Interviewer: What surface of the target does the binder cover?

Designer: The target is a DUF2249 domain-containing protein from Chloroflexota. The binder, a 73-residue minibinder, lies across a helix, a neighbouring strand and the loop after it, covering a hydrophobic patch with charged edges. Every structure and effect here comes from computed predictions, not measurements.

Interviewer: The target sequence is MQSVQEIDLRGVPMPGHLKRAISALNEVAEGSEIILTTDQDVVMKYVPSAAAQLRIRVHMSMPAENLWELTLKPTNKEY

The starting binder is SSKELRKQLKQLKRLKRKASPRIAELIQQFIDFARLVLPQLKEMSKRAIRRIIEIISAQITEIEMMMEQEQQQ

Modelled complex:
């Protein structure tokens, strides 16, 4: 049974902020779906490319100024 | 917007050809990022697209500075 985890990193200081974002990729690789919220552009410099290397599906949006929302899904071969 | 990101992708590829192996690996990271973004552009707001172009532009400047430093041995 699949669940979607929401992780909001606003207010989390560095380096823990970036570390948590990167660790979320490992959880997605194991089958979790994650919606990650961050107000730090450094996450965008590292996390989407790392996700691509792990073949994680990434959707990126800015629902507000200076606010990123990343939807991270494990890759299904067919559907 | 699509034109700007594709221009940046071309520039990254040009820089990678000239770069040392260390810097080329960093450049490849941003080539991969740009390739991930391109199919999503139509779904993204102008705000998000502009911010991504800014992030990549700043990184290109940093890469050029790193390459210039390595050539001044």
């Amino acid at each position: 049974m699949q669940s979607v985890q929401e992780i909001d990193l606003r207010g989390v200081p560095m380096p823990g902020h970036l570390k948590r974002a990167i660790s979320a990729l490992n959880e997605v690789a194991e089958g979790s779906e994650i919606i990650l919220t961050t107000d730090q552009d450094v996450v965008m410099k590292y996390v989407p490319s790392a996700a691509a290397q792990l073949r994680i599906r990434v959707h990126m949006s800015m629902p507000a100024e200076n606010l990123w929302e990343l939807t991270l899904k494990p890759t299904n071969k067919e559907y | 917007s699509s034109k700007e990101l594709r221009k940046q992708l071309k520039q990254l590829k040009r820089l990678k050809r000239k770069a040392s192996p260390r810097i080329a690996e960093l450049i490849q990271q941003f080539i991969d990022f740009a390739r991930l973004v391109l199919p999503q552009l139509k779904e993204m707001s102008k705000r998000a697209i502009r911010r991504i172009i800014e992030i990549i532009s700043a990184q290109i400047t940093e890469i050029e500075m790193m390459m210039e430093q390595e050539q001044q041995q």

Each mutant is compared with the template, the best design so far. What happens with Phe30Asp, Leu36Val and Ala48Tyr?

Designer: Binder Phe30 rests on target Lys45, Leu36 on target Pro48, Val58 and Met60, and Ala48 on target Met62 and Trp68. The modelled interface deteriorates sharply, and the binder finds no reliable placement. Lost hydrophobic contact or crowding by tyrosine could be responsible.

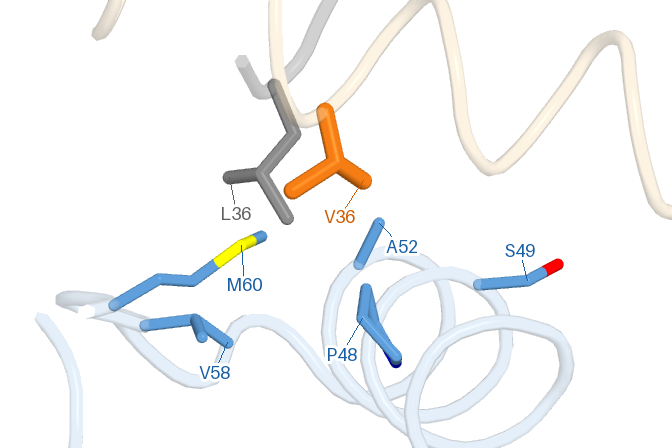
Leu36Val near target Pro48, Val58 and Met60, with the old side chain gray, the new one orange and target residues blue. These views use one predicted model apiece and draw its polar contacts as dashes; the description keeps to bonds found in a majority of the models.

Interviewer: What about Gln28Arg with Phe33Leu?

Designer: Gln28 has no lasting contact, while Phe33 lies on target Pro48. The modelled interface improves, making this the template. Leu33 reaches target Met60 as well as Pro48, and Arg28 grazes target Ser49 and Gln53. Binder Gln29 now meets target Tyr46 and Ser49, and binder Asp32 hydrogen-bonds to Ser49. The smaller leucine may let the binder's second helix settle closer, though either substitution could contribute.

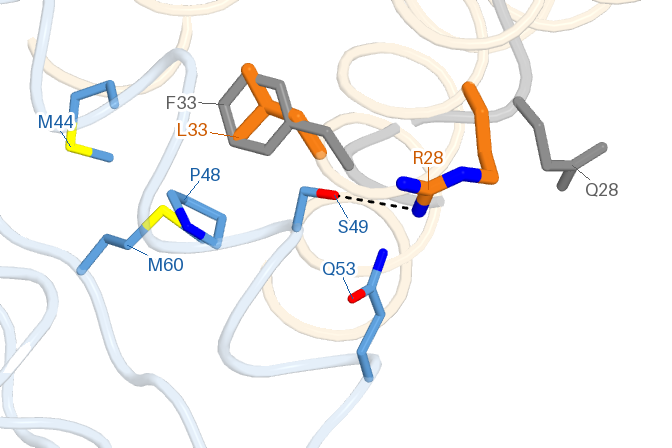
Phe33Leu and Gln28Arg with target Pro48, Ser49, Gln53 and Met60.

Interviewer: And Phe30Arg, Arg51Thr and Ile55Tyr?

Designer: Phe30 covers target Lys45, and Ile55 target Asp41 and Met44. Arg51 forms a salt bridge with target Asp41, hydrogen-bonds to Asn66 and leans on Met62 and Trp68. The modelled interface holds about level, so the template stays. Thr51 keeps only the nonpolar contacts, Tyr55 keeps Met44, and Arg30 skims Met44 and Lys45. Gains elsewhere, such as binder Leu33 reaching target Met44, may offset the losses.

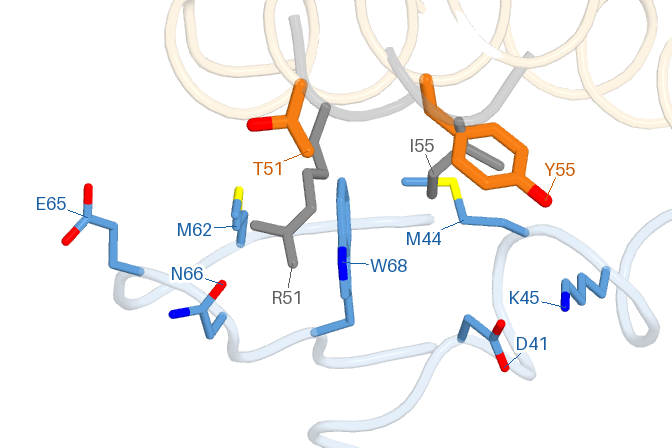
Arg51Thr and Ile55Tyr with target Asp41, Met44, Met62, Asn66 and Trp68.

Interviewer: What does Asp32Gly do?

Designer: Asp32 sits against target Ser49 and hydrogen-bonds to it. With glycine, the modelled interface deteriorates. Only a faint contact with target Pro48 remains. The missing bond is a likely cause, and glycine also tends to destabilise helices.

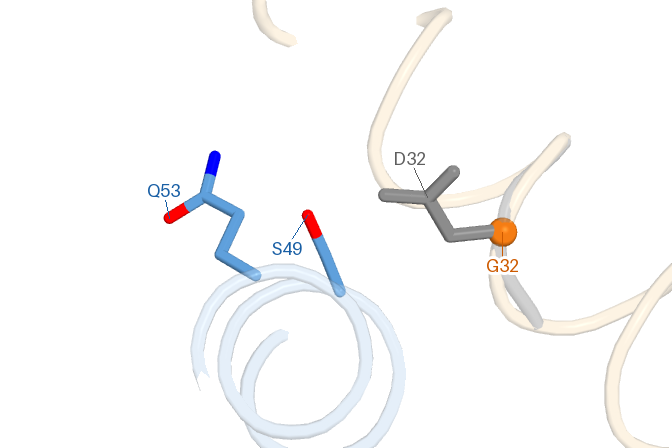
Asp32Gly beside target Ser49 and Gln53.

Interviewer: Suppose we combine Phe30Lys, Glu43Asp and Arg51Lys?

Designer: Phe30 contacts target Lys45, Glu43 in the binder's loop brushes target His59, and Arg51 links target Asp41 and Asn66. Here the modelled interface deteriorates. Lys51 keeps the salt bridge but loses Asn66, Asp43 still brushes His59, and Lys30 lets go of Lys45. Those losses may add up, although the threonine mutant tolerates losing Asn66.

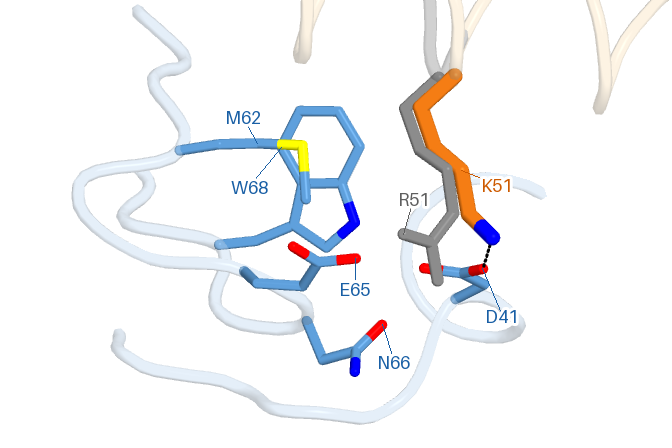
Arg51Lys with target Asp41, Met62, Asn66 and Trp68.

Interviewer: How about Gln29Phe, Leu33Phe and Leu36Ser?

Designer: Gln29 touches target Tyr46 and Ser49 and bonds to the Lys45 backbone. Both leucines cover target Pro48 and Met60, with Leu36 also on Val58. The modelled interface deteriorates greatly. The binder shifts: Phe29 takes over Leu36's patch, Phe33 moves to target Met60 and Trp68, and Ser36 loses contact. Rearranging the hydrophobic side chains seems to favor a poorer alignment.

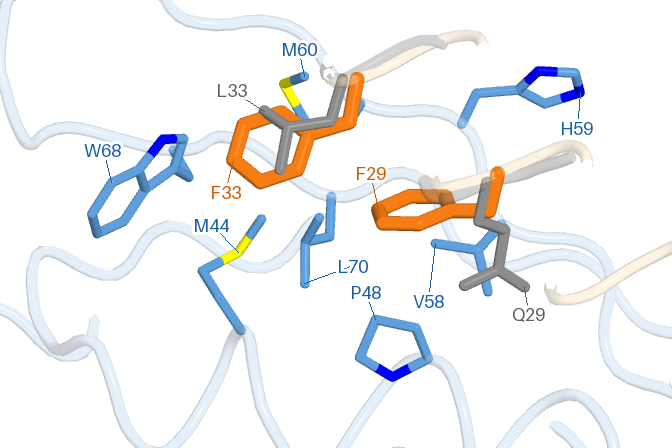
Gln29Phe and Leu33Phe near target Pro48, Val58, Met60 and Trp68, with the old binder laid onto the new pose.

Interviewer: And Phe30Met alone?

Designer: Phe30 lies against target Lys45. This substitution improves the modelled interface and enters the template. Met30 touches the same lysine, while binder Leu36 loses target Val58 and Met60, so the contacts don't explain the gain. Flexible methionine may simply fit lysine's hydrocarbon stem better.

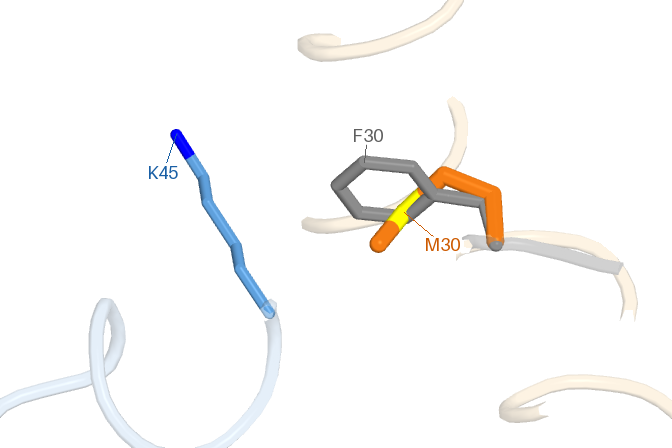
Phe30Met beside target Lys45.

Interviewer: What comes of Glu43Leu with Arg51Leu?

Designer: Glu43 grazes target His59, while Arg51 engages target Asp41, Met62, Asn66 and Trp68. The modelled interface deteriorates severely, leaving the binder's position uncertain. Leucine cannot make arginine's polar bonds, but the threonine mutant manages without them, so their loss may be only part of the reason.

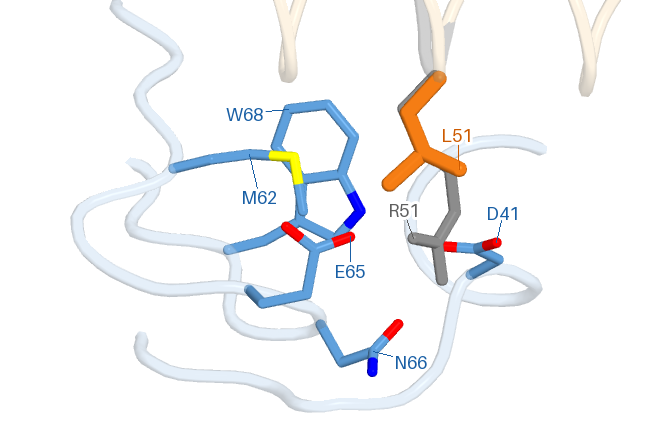
Arg51Leu laid onto the earlier design's pose, near target Asp41, Met62, Asn66 and Trp68.

Interviewer: And Glu43Gly with Ala48Val?

Designer: Glu43 has its slight contact with target His59, and Ala48 nestles against target Met62 and Trp68. The modelled interface is essentially unchanged, as is the template. Gly43 loses contact, while Val48 adds target Ser61. Binder Leu36 regains target Val58 and Met60, but binder Gln40 loses its bond to the Met60 backbone. There is apparently room for valine, without net benefit.

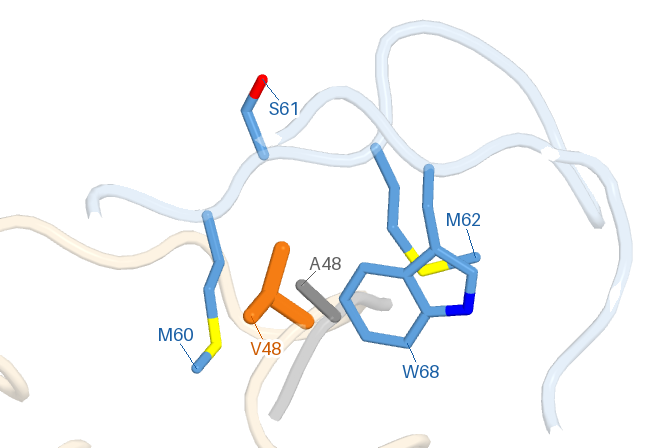
Ala48Val with target Met60, Ser61, Met62 and Trp68.

Interviewer: What about Glu43Asp, Arg51Gly and Ile52Lys?

Designer: Glu43 skims target His59, Arg51 pairs with target Asp41 and covers Met62 and Trp68, and Ile52 also rests on Trp68. The modelled interface deteriorates, and the binder sits differently. Asp43 grazes target Glu65 and Gly51 scarcely reaches Asp41. Lys52 picks up target Met62, Trp68 and Asn66, seemingly an incomplete substitute for the arginine.

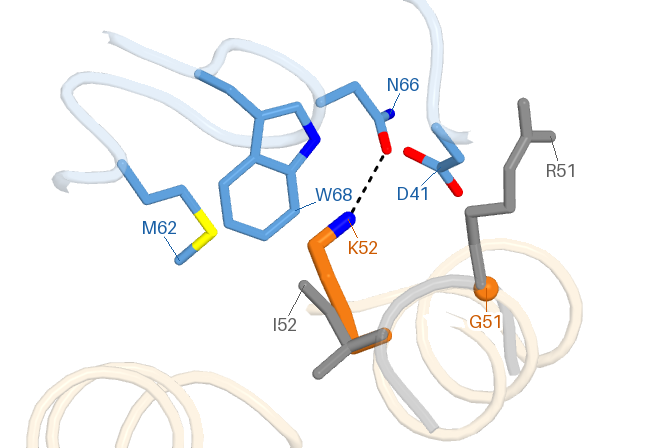
Ile52Lys and Arg51Gly near target Asp41, Met62, Asn66 and Trp68, with the old binder laid onto the new pose.

Interviewer: How do Ile27Ala, Gln29Arg and Leu36Ile fare?

Designer: Ile27 has no regular partner, Gln29 lies on target Tyr46 and Ser49, and Leu36 on target Pro48. Together the substitutions improve the modelled interface, and all join the template. Ala27 stays clear of the target, Arg29 and Ile36 keep the same partners, and binder Met44 now meets target Met60. That added hydrophobic contact may help, but no single substitution can be credited.

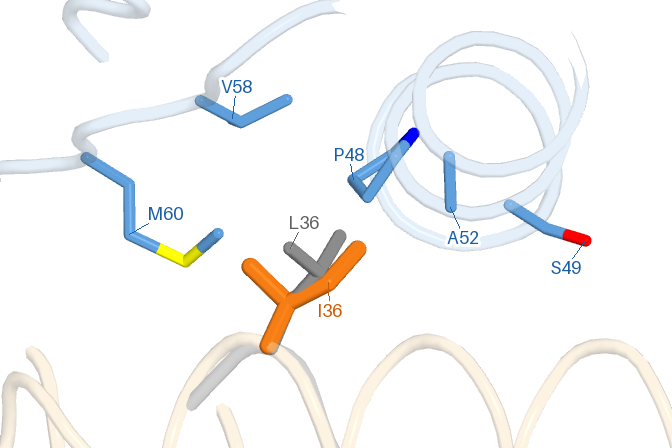
Leu36Ile near target Pro48, Val58 and Met60.

Interviewer: And Met44Ala with Arg47Tyr?

Designer: Binder Met44 touches target Met60. Arg47 lies along target Met62, Ala64 and Glu65, bonding to the Met62 backbone and forming a salt bridge with Glu65. The modelled interface deteriorates markedly. Ala44 loses contact, Tyr47 merely leans on Met62, and binder Leu33 loses Met60. A neutral ring probably cannot replace arginine's hold on this acidic loop, though the alanine may also cost something.

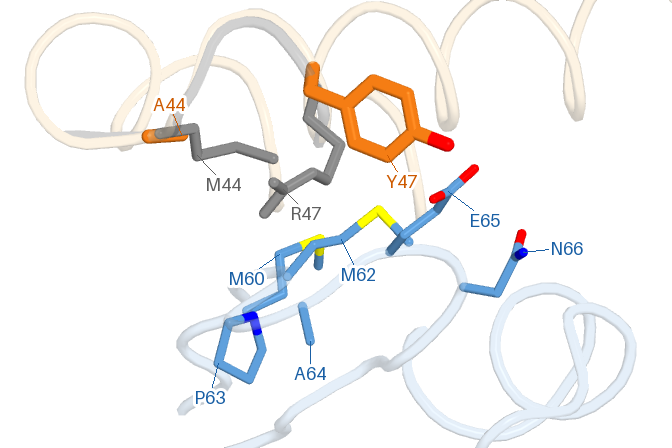
Arg47Tyr and Met44Ala with target Met60, Met62, Ala64 and Glu65.

Interviewer: What does Glu62Ala do?

Designer: Binder Glu62 only just reaches target Lys45. The modelled interface hardly changes, so glutamate stays. Alanine makes no lasting contact, suggesting these opposite charges contribute little.

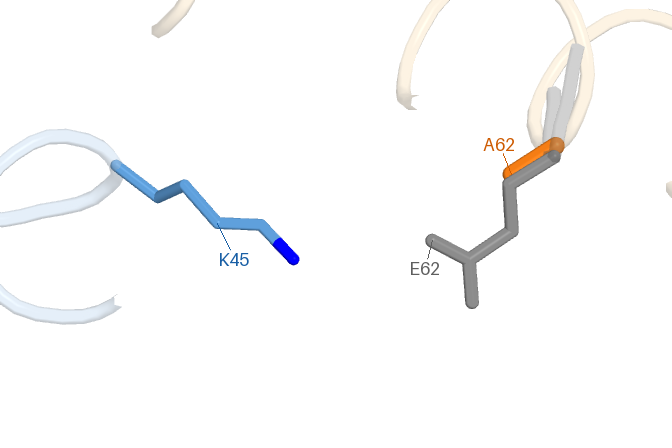
Glu62Ala near target Lys45.

Interviewer: Consider Arg28Leu, Met30Glu and Gln40Phe.

Designer: Arg28 hydrogen-bonds to target Ser49, and Met30 rests on target Lys45. Gln40 touches target His59 and bonds to the backbone of Val58 and Met60. The modelled interface deteriorates steeply. Leu28 and Phe40 lose contact, Glu30 only grazes Lys45, and binder Met44 leaves Met60. Phenylalanine has no amide to pair with the strand's exposed backbone, one plausible cause among several.

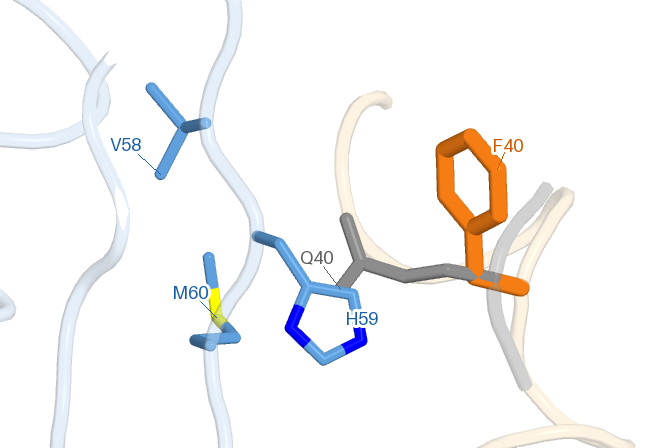
Gln40Phe beside target Val58, His59 and Met60.

Interviewer: And Leu33Asn with Arg47Asn?

Designer: Leu33 covers target Pro48 and Met60, while Arg47 grips the target loop from Met62 to Glu65. For this mutant, the modelled interface deteriorates sharply. Asn33 keeps Pro48 and bonds to the backbone of target Met44, Lys45 and Ser49, but loses Met60. Asn47 hardly reaches the loop. The new hydrogen bonds apparently cannot repay the lost packing and salt bridge.

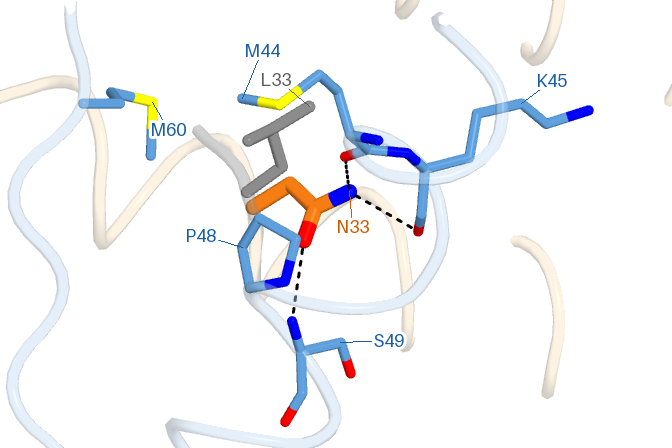
Leu33Asn with target Met44, Lys45, Pro48, Ser49 and Met60.

Interviewer: What about Ile36Gln?

Designer: Ile36 sits on target Pro48. The modelled interface stays about even, and the template keeps isoleucine. Gln36 touches target Pro48 and Val58 and bonds to their backbone and that of Ile56, while binder Met44 loses target Met60. A polar side chain seems acceptable here when it finds partners.

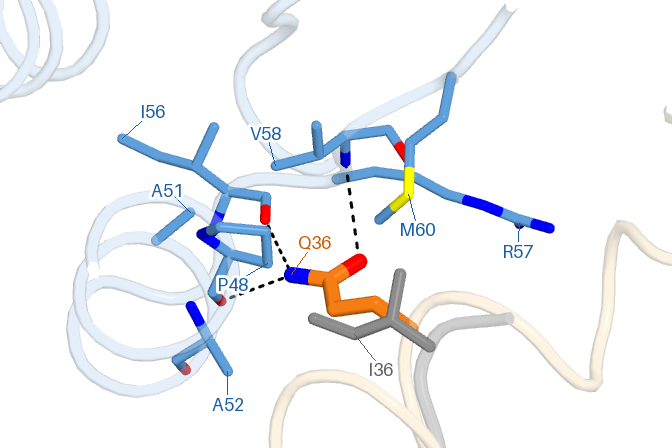
Ile36Gln with target Pro48, Ile56, Val58 and Met60.

Interviewer: And Ile52Trp?

Designer: Binder Ile52 fits against target Met60 and Trp68. With tryptophan, the modelled interface deteriorates. Trp52 adds target Met44, but binder Arg28 and Arg29 lose target Ser49, and Arg29 also loses Tyr46. The bulky ring may tilt the binder away from those residues.

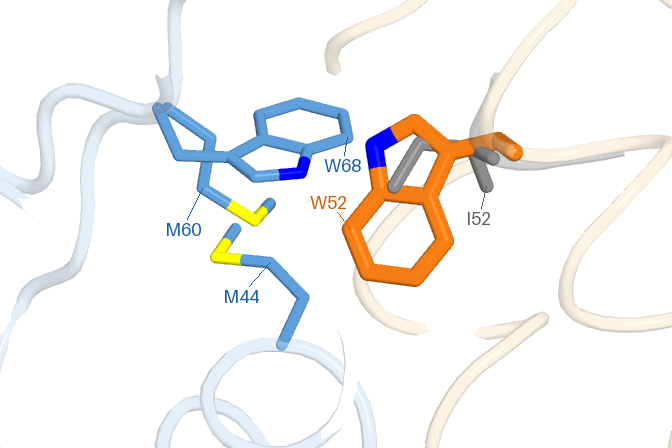
Ile52Trp with target Met44, Met60 and Trp68.

Interviewer: Which design comes out best?

Designer: The one carrying Ile27Ala, Gln28Arg, Gln29Arg, Phe30Met, Phe33Leu and Leu36Ile. Its modelled interface improves greatly on the start and is confidently predicted. Its sequence is SSKELRKQLKQLKRLKRKASPRIAELARRMIDLARIVLPQLKEMSKRAIRRIIEIISAQITEIEMMMEQEQQQ

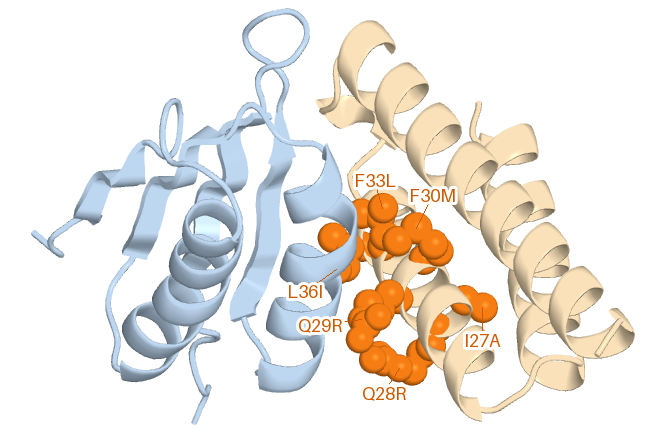
The whole final complex, target pale blue and binder pale orange, with side chains that differ from the start as orange spheres.

Interviewer: So what does this target want from a binder?

Designer: The predictions favor moderately sized hydrophobic side chains over target Pro48, Met60, Met62 and Trp68: binder Leu33, Val37, Met44 and Ile52, with alanine or valine at 48 and isoleucine or glutamine at 36. Binder Met30 suits target Lys45.

Around that core, they favor binder Asp32 bonding to target Ser49, with Arg28 and Arg29 alongside, Gln40 pairing with the strand backbone, and Arg47 holding the loop at target Glu65. Binder Arg51 suits target Asp41, though one combination does as well without it.

They disfavor glycine at binder position 32 and tryptophan at 52. On less certain evidence from combined substitutions, they also argue against acidic residues at 30, asparagine at 33, and replacing Gln40 or Arg47 with side chains that cannot keep their bonds.